# Reshaping a nanobody against a Mammaliicoccus glyoxalase

A proline sits beside a phenylalanine in a loop of our target, a glyoxalase from Mammaliicoccus. Their two rings offer a nonpolar surface, with lysines and glutamates elsewhere around the site. What should a nanobody place against it?

Target sequence: MYQLKNWDHVQLSAPKGSEDKARYFYCNQLGFKEVEKPESLRGNGGVWFNINQIDLHIGIEEEFEPLKKAHPAINVENLDDLKEHLTNEKIEFKADNRFPDANRIHLLDPFGNRLEFIEKQ

Starting nanobody: EVQLVESGGGLVQTGDSLRLSCAASGSIPRLRIDAWFRQAPGKQRELVARVYILGLLQYADFAKVRFTISRDTAKQTVYLQMSSLRPEDTAVYYCAVTDILGDYWGQGTQVTVSS

A model of the two together, with the target as the first chain:
């Protein structure tokens, strides 16, 4: 009997030439660490990141178009502290407190990928 | 909310240059993706060029050599500089802005390139 466990990673896409902009946003602004790609995959472009138990891959896509609704959501502790940090980094976000036991925000990465951060009460 | 107004279109000859402007007004987002699209009669709307949040540029293959997108944040205006225009560039050109709240579109400006 197989057993599904947890996400191994999430992959988002970006246009060609995005690697340094992705590093700035995910590492410098959000605190991810860049992780080394397997040697066999280095020629494909893109960049891999990790923070805690979150593995995020930014893959290069020819003729990239950002999706409008599809997005990952990340659990966060101390969402108010994240909001303050994003404000200090001049990163705009949209707050949504309509869930009865959760607060969440949405924002765009530099490529228009939607990201959600959610804190359950 | 953001209102977008395109200008600079018109009738030109093959080989001419033309600069389109897209003036943004209203509640203008600081972080936004700016783009130009075009739609020729009977065809689907297609990307011409885009400026991403951190300044990365994207061009359609037909635009890579002849067109330049730029953004002037002081004027809240996005430009499309078109050179070496051809009859196949005849279309309505639309500017678009994307932010976390959604997509905003201008009403379009007609560019007609005669032989």
């Amino acid at each position: 009997m197989y057993q599904l466990k947890n996400w191994d990673h999430v992959q988002l896409s970006a246009p060609k030439g995005s690697e340094d902009k992705a590093r700035y946003f995910y590492c410098n602004q959000l605190g991810f660490k860049e992780v080394e790609k397997p040697e066999s995959l280095r020629g494909n472009g893109g960049v891999w990141f990790n923070i805690n138990q979150i593995d995020l891959h930014i893959g290069i896509e020819e003729e990239f178009e950002p999706l409008k609704k599809a997005h990952p959501a990340i659990n966060v502790e101390n969402l108010d502290d994240l909001k303050e940090h994003l404000t200090n980094e001049k990163i705009e976000f949209k707050a949504d407190n309509r869930f009865p036991d959760a607060n969440r925000i949405h924002l765009l990465d530099p490529f228009g990928n939607r990201l959600e951060f959610i804190e359950k009460q | 909310e953001v209102q977008l107004v395109e200008s600079g279109g018109g009738l030109v000859q093959t080989g001419d240059s033309l600069r389109l402007s897209c003036a943004a007004s209203g509640s203008i987002p600081r972080l936004r993706i700016d783009a130009w699209f075009r739609q020729a009669p009977g065809k689907q709307r297609e990307l011409v060029a885009r400026v991403y949040i951190l300044g990365l540029l994207q061009y359609a293959d037909f635009a890579k050599v002849r067109f330049t997108i730029s953004r002037d944040t002081a004027k809240q205006t996005v430009y499309l500089q078109m050179s070496s225009l051809r009859p196949e560039d005849t279309a309505v050109y639309y500017c678009a802005v994307t932010d976390i709240l959604g997509d905003y579109w201008g009403q379009g400006t007609q560019v007609t390139v005669s032989s």

All structures here are computed, and every binding verdict is a prediction drawn from a modelled interface. Numbering runs sequentially along each chain, without an antibody scheme. Each trial changes one nanobody residue in the working design, the best so far.

## Leucine 54 to methionine

Q: Leu54, in the CDR2 loop, lies against the target's Lys21 and Pro110. Can methionine stand in?

A: The modelled interaction gets much weaker, and no reliable placement emerges. A flexible chain may fit less firmly here, though that is little to explain so large a loss.

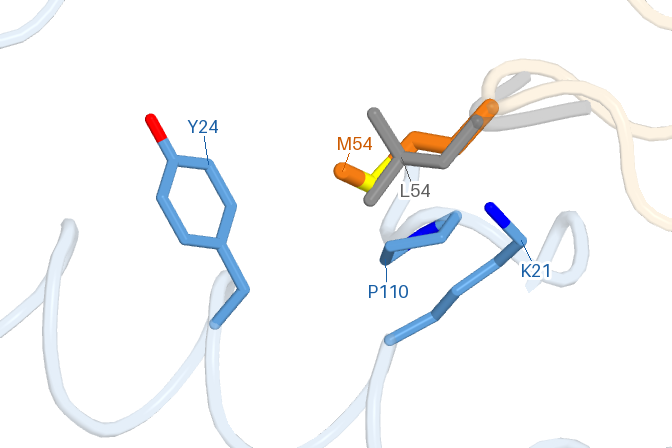
Leucine 54 (gray) to methionine (orange), with the target's Lys21, Tyr24 and Pro110 in blue. Dashes in these pictures mark polar contacts in a single prediction; the text counts only contacts that most of the models share.

## Leucine 56 to proline

Q: Leu56, also in CDR2, touches the target's Pro15 and Ser18. What does proline do there?

A: It is predicted to be very damaging, leaving the binding mode uncertain. Proline shortens the reach and constrains the backbone, and either could spoil the fit.

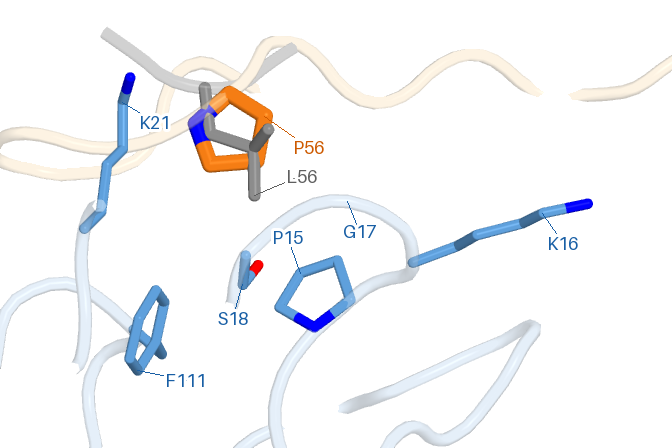
Leucine 56 to proline, near the target's Pro15 and Ser18.

## Leucine 56 to tryptophan

Q: How does tryptophan fare in Leu56's place against the same target pair?

A: Predicted binding falls sharply, again without a dependable complex. Tryptophan is hydrophobic too, so shape probably matters here.

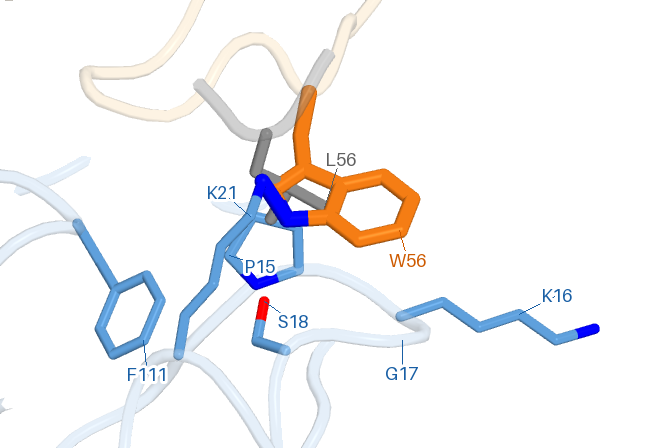
Leucine 56 to tryptophan, near the target's Pro15 and Ser18.

## Leucine 54 to glutamine

Q: What if a polar amide replaces Leu54 against the target's Lys21 and Pro110?

A: The modelled interaction gets weaker. Gln54 keeps both neighbours and makes a backbone hydrogen bond to Lys21, while the nanobody's Leu31 gains contact with the target's Glu92. An amide probably suits the proline ring and lysine's hydrocarbon stem less well.

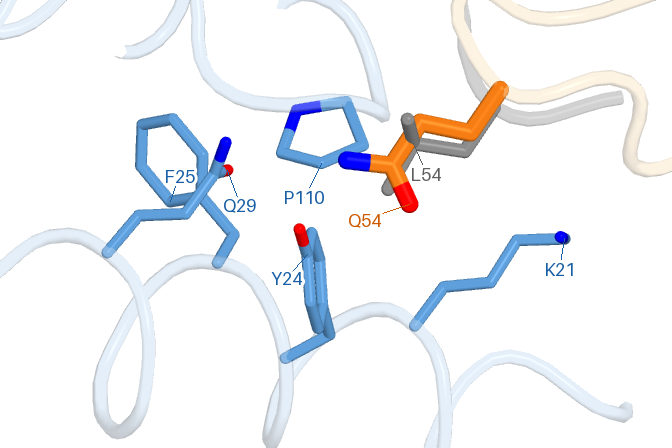
Leucine 54 to glutamine, with the target's Lys21, Tyr24 and Pro110.

## Isoleucine 100 to threonine

Q: Ile100, in CDR3, rests on the target's strand residues Lys94, His106, Leu107 and Leu108. Does threonine serve?

A: The prediction is that it is very harmful, and the nanobody finds no convincing position. Threonine retains the branching but probably offers too little nonpolar surface.

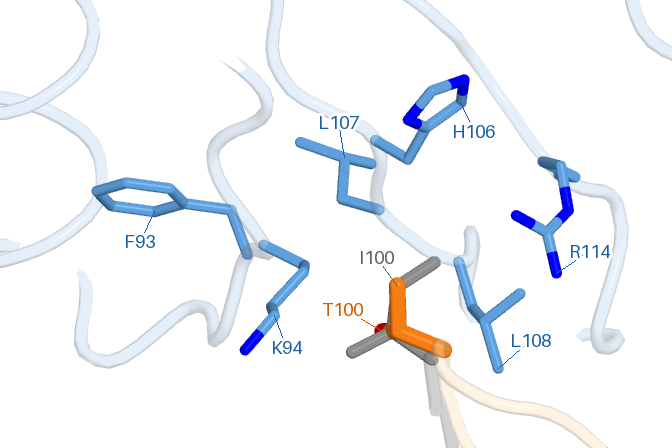
Isoleucine 100 to threonine, with the target's Lys94, His106, Leu107 and Leu108.

## Tyrosine 52 to lysine

Q: Tyr52, in CDR2, meets the target's Pro15, Phe64 and Phe111. What happens with lysine?

A: The modelled interaction gets far weaker, with no trustworthy arrangement. Trading a ring for a charge likely sits badly among these nonpolar groups.

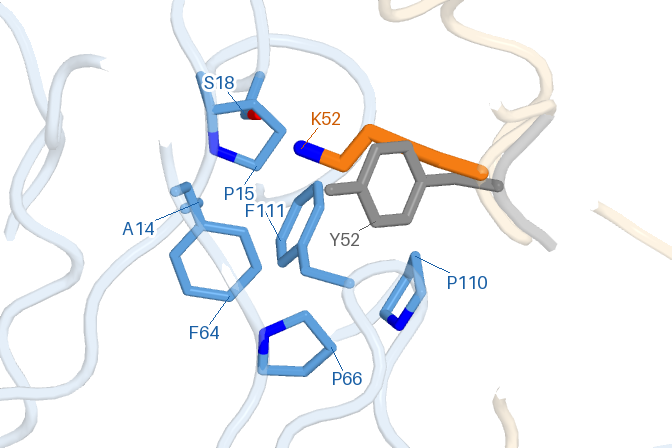
Tyrosine 52 to lysine, overlaid on the earlier pose beside the target's Pro15, Phe64 and Phe111.

## Tyrosine 52 to phenylalanine

Q: And if Tyr52 faces those same target rings without its hydroxyl?

A: This is predicted to be advantageous, and Phe52 enters the working design. It keeps the same partners, and the nanobody's Leu56 now also touches the target's Gly17. The patch seems to prefer a wholly nonpolar ring, perhaps because a hydroxyl is costly to bury.

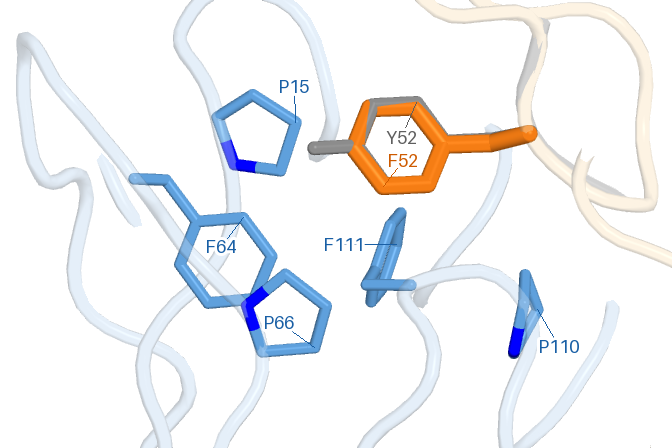
Tyrosine 52 to phenylalanine, with the target's Pro15, Phe64 and Phe111.

## Leucine 54 to tyrosine

Q: Leu54 now hydrogen bonds through its backbone to the target's Lys21, while still touching it and Pro110. What does tyrosine bring?

A: A weaker modelled interaction. Tyr54 keeps those contacts, reaches the target's Tyr24 and hydrogen bonds to its Gln29, but the nanobody's Arg30 stops resting against the target's Lys90. Accommodating the ring may cost more than the added contacts repay.

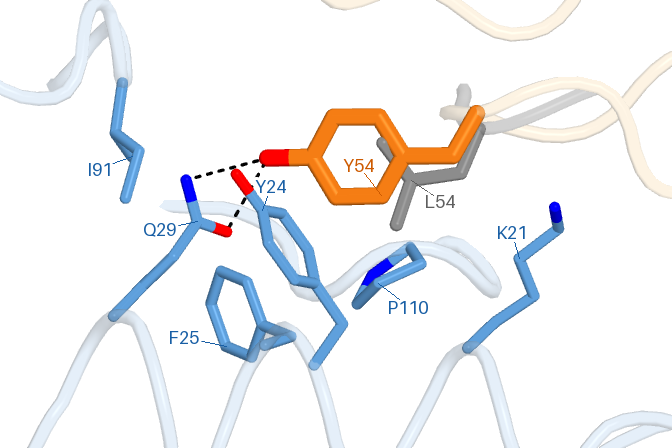
Leucine 54 to tyrosine, with the target's Lys21, Tyr24, Gln29 and Pro110.

## Aspartate 99 to serine

Q: Asp99, in CDR3, only grazes the target's Leu108. What follows from serine here?

A: Heavy damage is predicted, and the docking becomes uncertain. So faint a contact does not explain this; aspartate may help shape the loop.

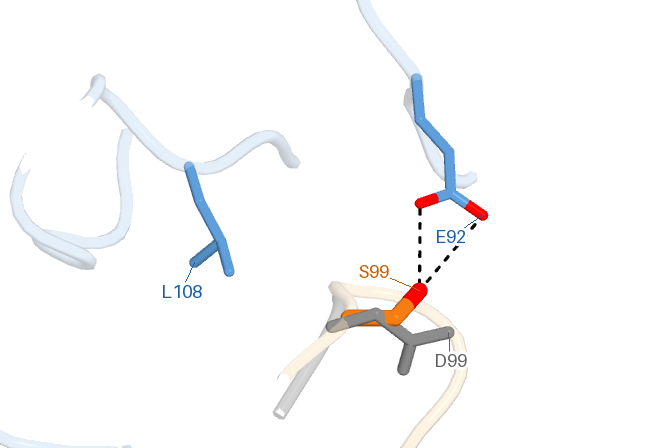
Aspartate 99 to serine, with the target's Glu92 and Leu108.

## Leucine 54 to methionine, alongside Phe52

Q: With Phe52 present, how does methionine compare with Leu54 against the target's Lys21 and Pro110?

A: It is predicted to be tolerated, with no clear gain, so leucine stays. Met54 touches both residues and the target's Tyr24, without the backbone hydrogen bond. Since this change fared badly alongside Tyr52, its effect appears to depend on the surrounding loop.

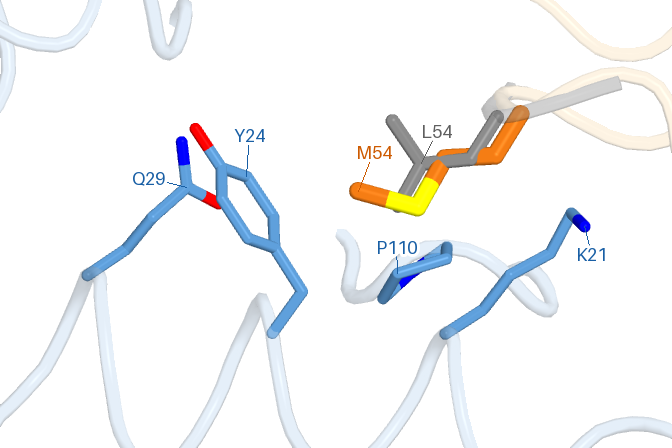
Leucine 54 to methionine, with the target's Lys21, Tyr24 and Pro110.

## Leucine 31 to isoleucine

Q: Leu31, in CDR1, touches the target's Ile91 and bonds through its backbone to Glu92. Is its isomer interchangeable?

A: Modelled binding gets much weaker, and no credible complex forms. Branching next to the backbone may hinder the loop's approach.

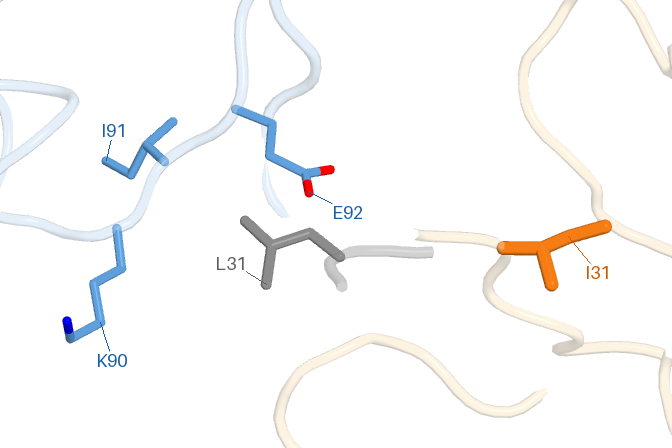
Leucine 31 to isoleucine, overlaid on the earlier pose beside the target's Lys90, Ile91 and Glu92.

## Leucine 56 to glycine

Q: Leu56 now spans the target's Pro15, Gly17, Ser18 and Lys21. What if its side chain goes?

A: The loss is predicted to be very harmful, leaving the placement unresolved. Together with proline and tryptophan, this suggests a need for roughly leucine's size and shape.

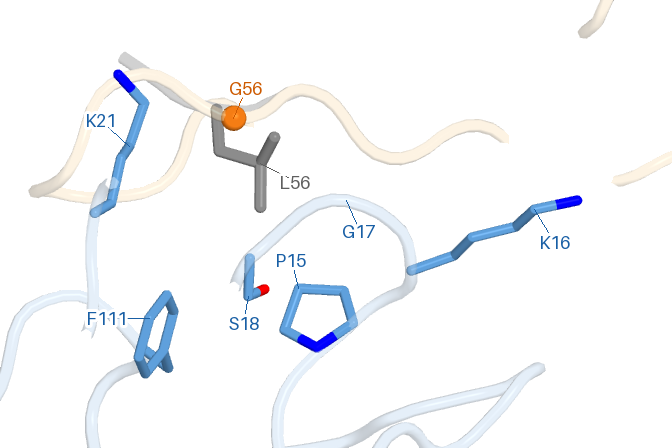
Leucine 56 to glycine, overlaid on the earlier pose beside the target's Pro15, Gly17, Ser18 and Lys21.

## Arginine 50 to tryptophan

Q: Arg50, in CDR2, forms a salt bridge with the target's Glu65. How does tryptophan compare?

A: The modelled interaction gets far weaker, with no reliable docking. A neutral ring cannot pair charges with glutamate, and its bulk may add to the cost.

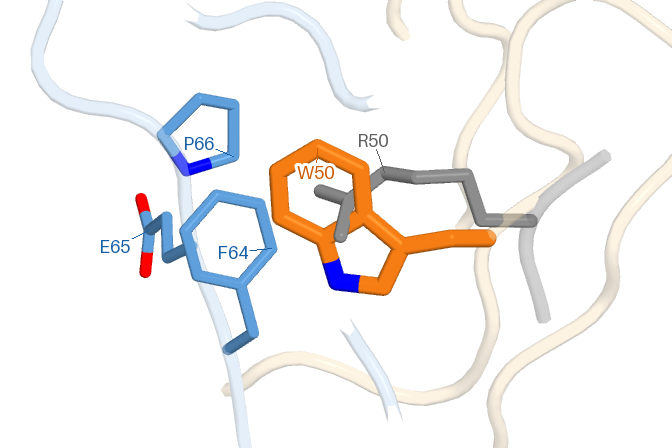
Arginine 50 to tryptophan, with the target's Phe64, Glu65 and Pro66.

## Isoleucine 100 to glutamate

Q: Ile100 covers the target's Lys94, His106, Leu107 and Leu108. How is a negative charge received there?

A: Glutamate is predicted to be severely damaging, and the complex is left in doubt. Burying a charge near the leucines probably outweighs any attraction to Lys94.

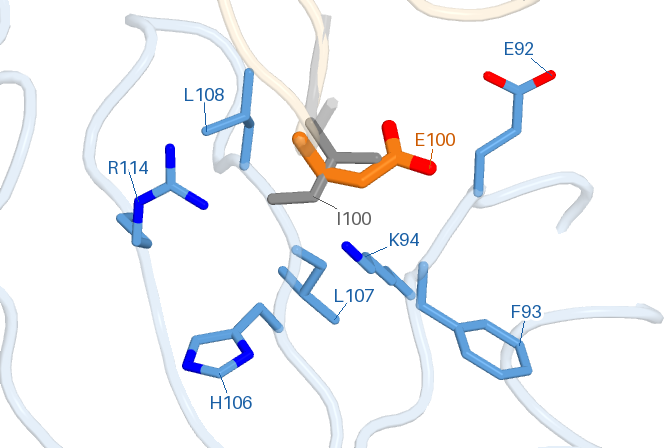
Isoleucine 100 to glutamate, with the target's Lys94, His106, Leu107 and Leu108.

## Leucine 31 to glutamine

Q: Leu31 meets the target's Ile91 and Glu92. What does an amide do in its place?

A: The modelled interaction gets stronger, and Gln31 joins the working design. It still touches Ile91 and now uses its side chain to hydrogen bond to Glu92's backbone, although the nanobody's Arg30 no longer leans on the target's Lys90. Unlike isoleucine, glutamine is slender near its base and can satisfy an exposed backbone group, which may explain the gain.

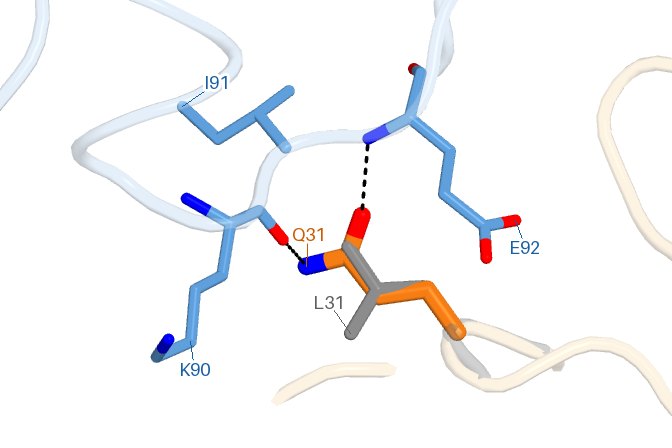
Leucine 31 to glutamine, with the target's Lys90, Ile91 and Glu92.

## Isoleucine 100 to tryptophan

Q: What does a large aromatic do where Ile100 contacts the target's Lys94 and His106 through Leu108?

A: Predicted binding weakens greatly. Trp100 keeps Lys94 and Leu108 and makes a backbone hydrogen bond to the target's Arg114, but loses His106 and Leu107. Elsewhere, the nanobody's Gln31 adds a backbone bond to Glu92, and its Ile53 reaches Leu108. The ring is probably too bulky to settle where isoleucine does.

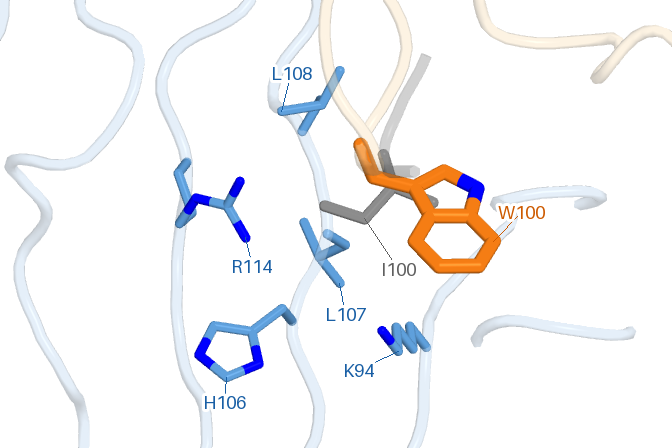
Isoleucine 100 to tryptophan, with the target's Lys94, His106, Leu107, Leu108 and Arg114.

## Threonine 98 to tyrosine

Q: Thr98, in CDR3, has no lasting contact with the target. What comes of tyrosine here?

A: It is predicted to be helpful, and the working design takes it up. Tyr98 reaches the target's Pro66, Lys68, Leu108 and Gly112, probably filling space that threonine leaves empty. The nanobody's Gln31 and Ile53 make the same gains as in the previous trial, while its Ile100 and Leu101 lose touch with the target's Lys94.

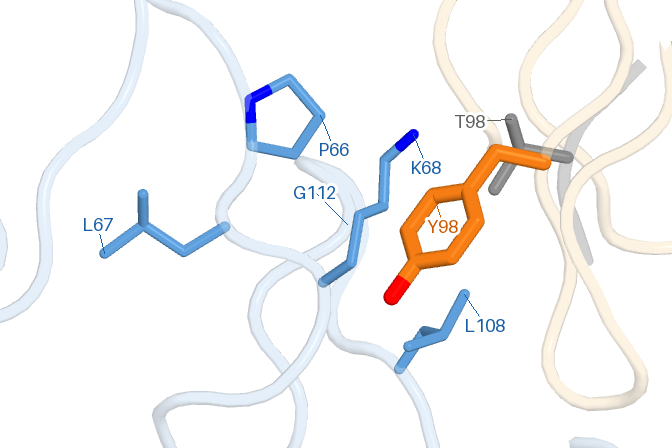
Threonine 98 to tyrosine, with the target's Pro66, Lys68, Leu108 and Gly112.

## What this target wants

The best design overall combines Gln31, Phe52 and Tyr98. Its predicted binding is far stronger than that of the starting nanobody, and its interface is modelled with confidence.

Final nanobody: EVQLVESGGGLVQTGDSLRLSCAASGSIPRQRIDAWFRQAPGKQRELVARVFILGLLQYADFAKVRFTISRDTAKQTVYLQMSSLRPEDTAVYYCAVYDILGDYWGQGTQVTVSS

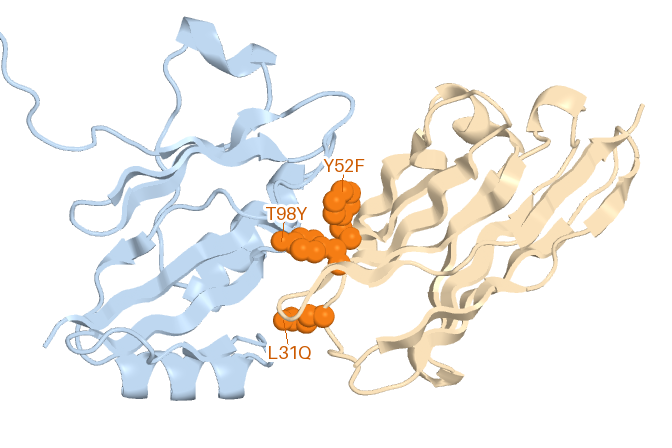
The final complex, with the target pale blue, the nanobody pale orange and the changed side chains as orange spheres.

The predictions favor a closely fitted, largely nonpolar centre. In CDR2, that means phenylalanine at 52 against the target's Pro15, Phe64 and Phe111, leucine at 54 against Lys21 and Pro110, and leucine at 56 along Pro15 to Lys21. Methionine is tolerated at 54 in the Phe52 design. In CDR3, they favor tyrosine at 98 between the target's Pro66 and Leu108, aspartate at 99, and isoleucine at 100 over His106 through Leu108.

Around this centre they favor polar partners: glutamine at 31 for the backbone of the target's Lys90 and Glu92, and arginine at 50 for its Glu65. The final model also holds hydrogen bonds from the nanobody's Arg30, Ile53 and Gln58 to the target's Glu92, Pro110 and Phe64 respectively, and a salt bridge from its Asp103 to Lys68, though no trial tests these positions.

The predictions argue against charge at 52 or 100, glutamine or tyrosine at 54, tryptophan at 50, 56 or 100, smaller residues at 56, 99 or 100, and isoleucine at 31. Added bulk is favored only at 98, where the original side chain has no steady partner on the target.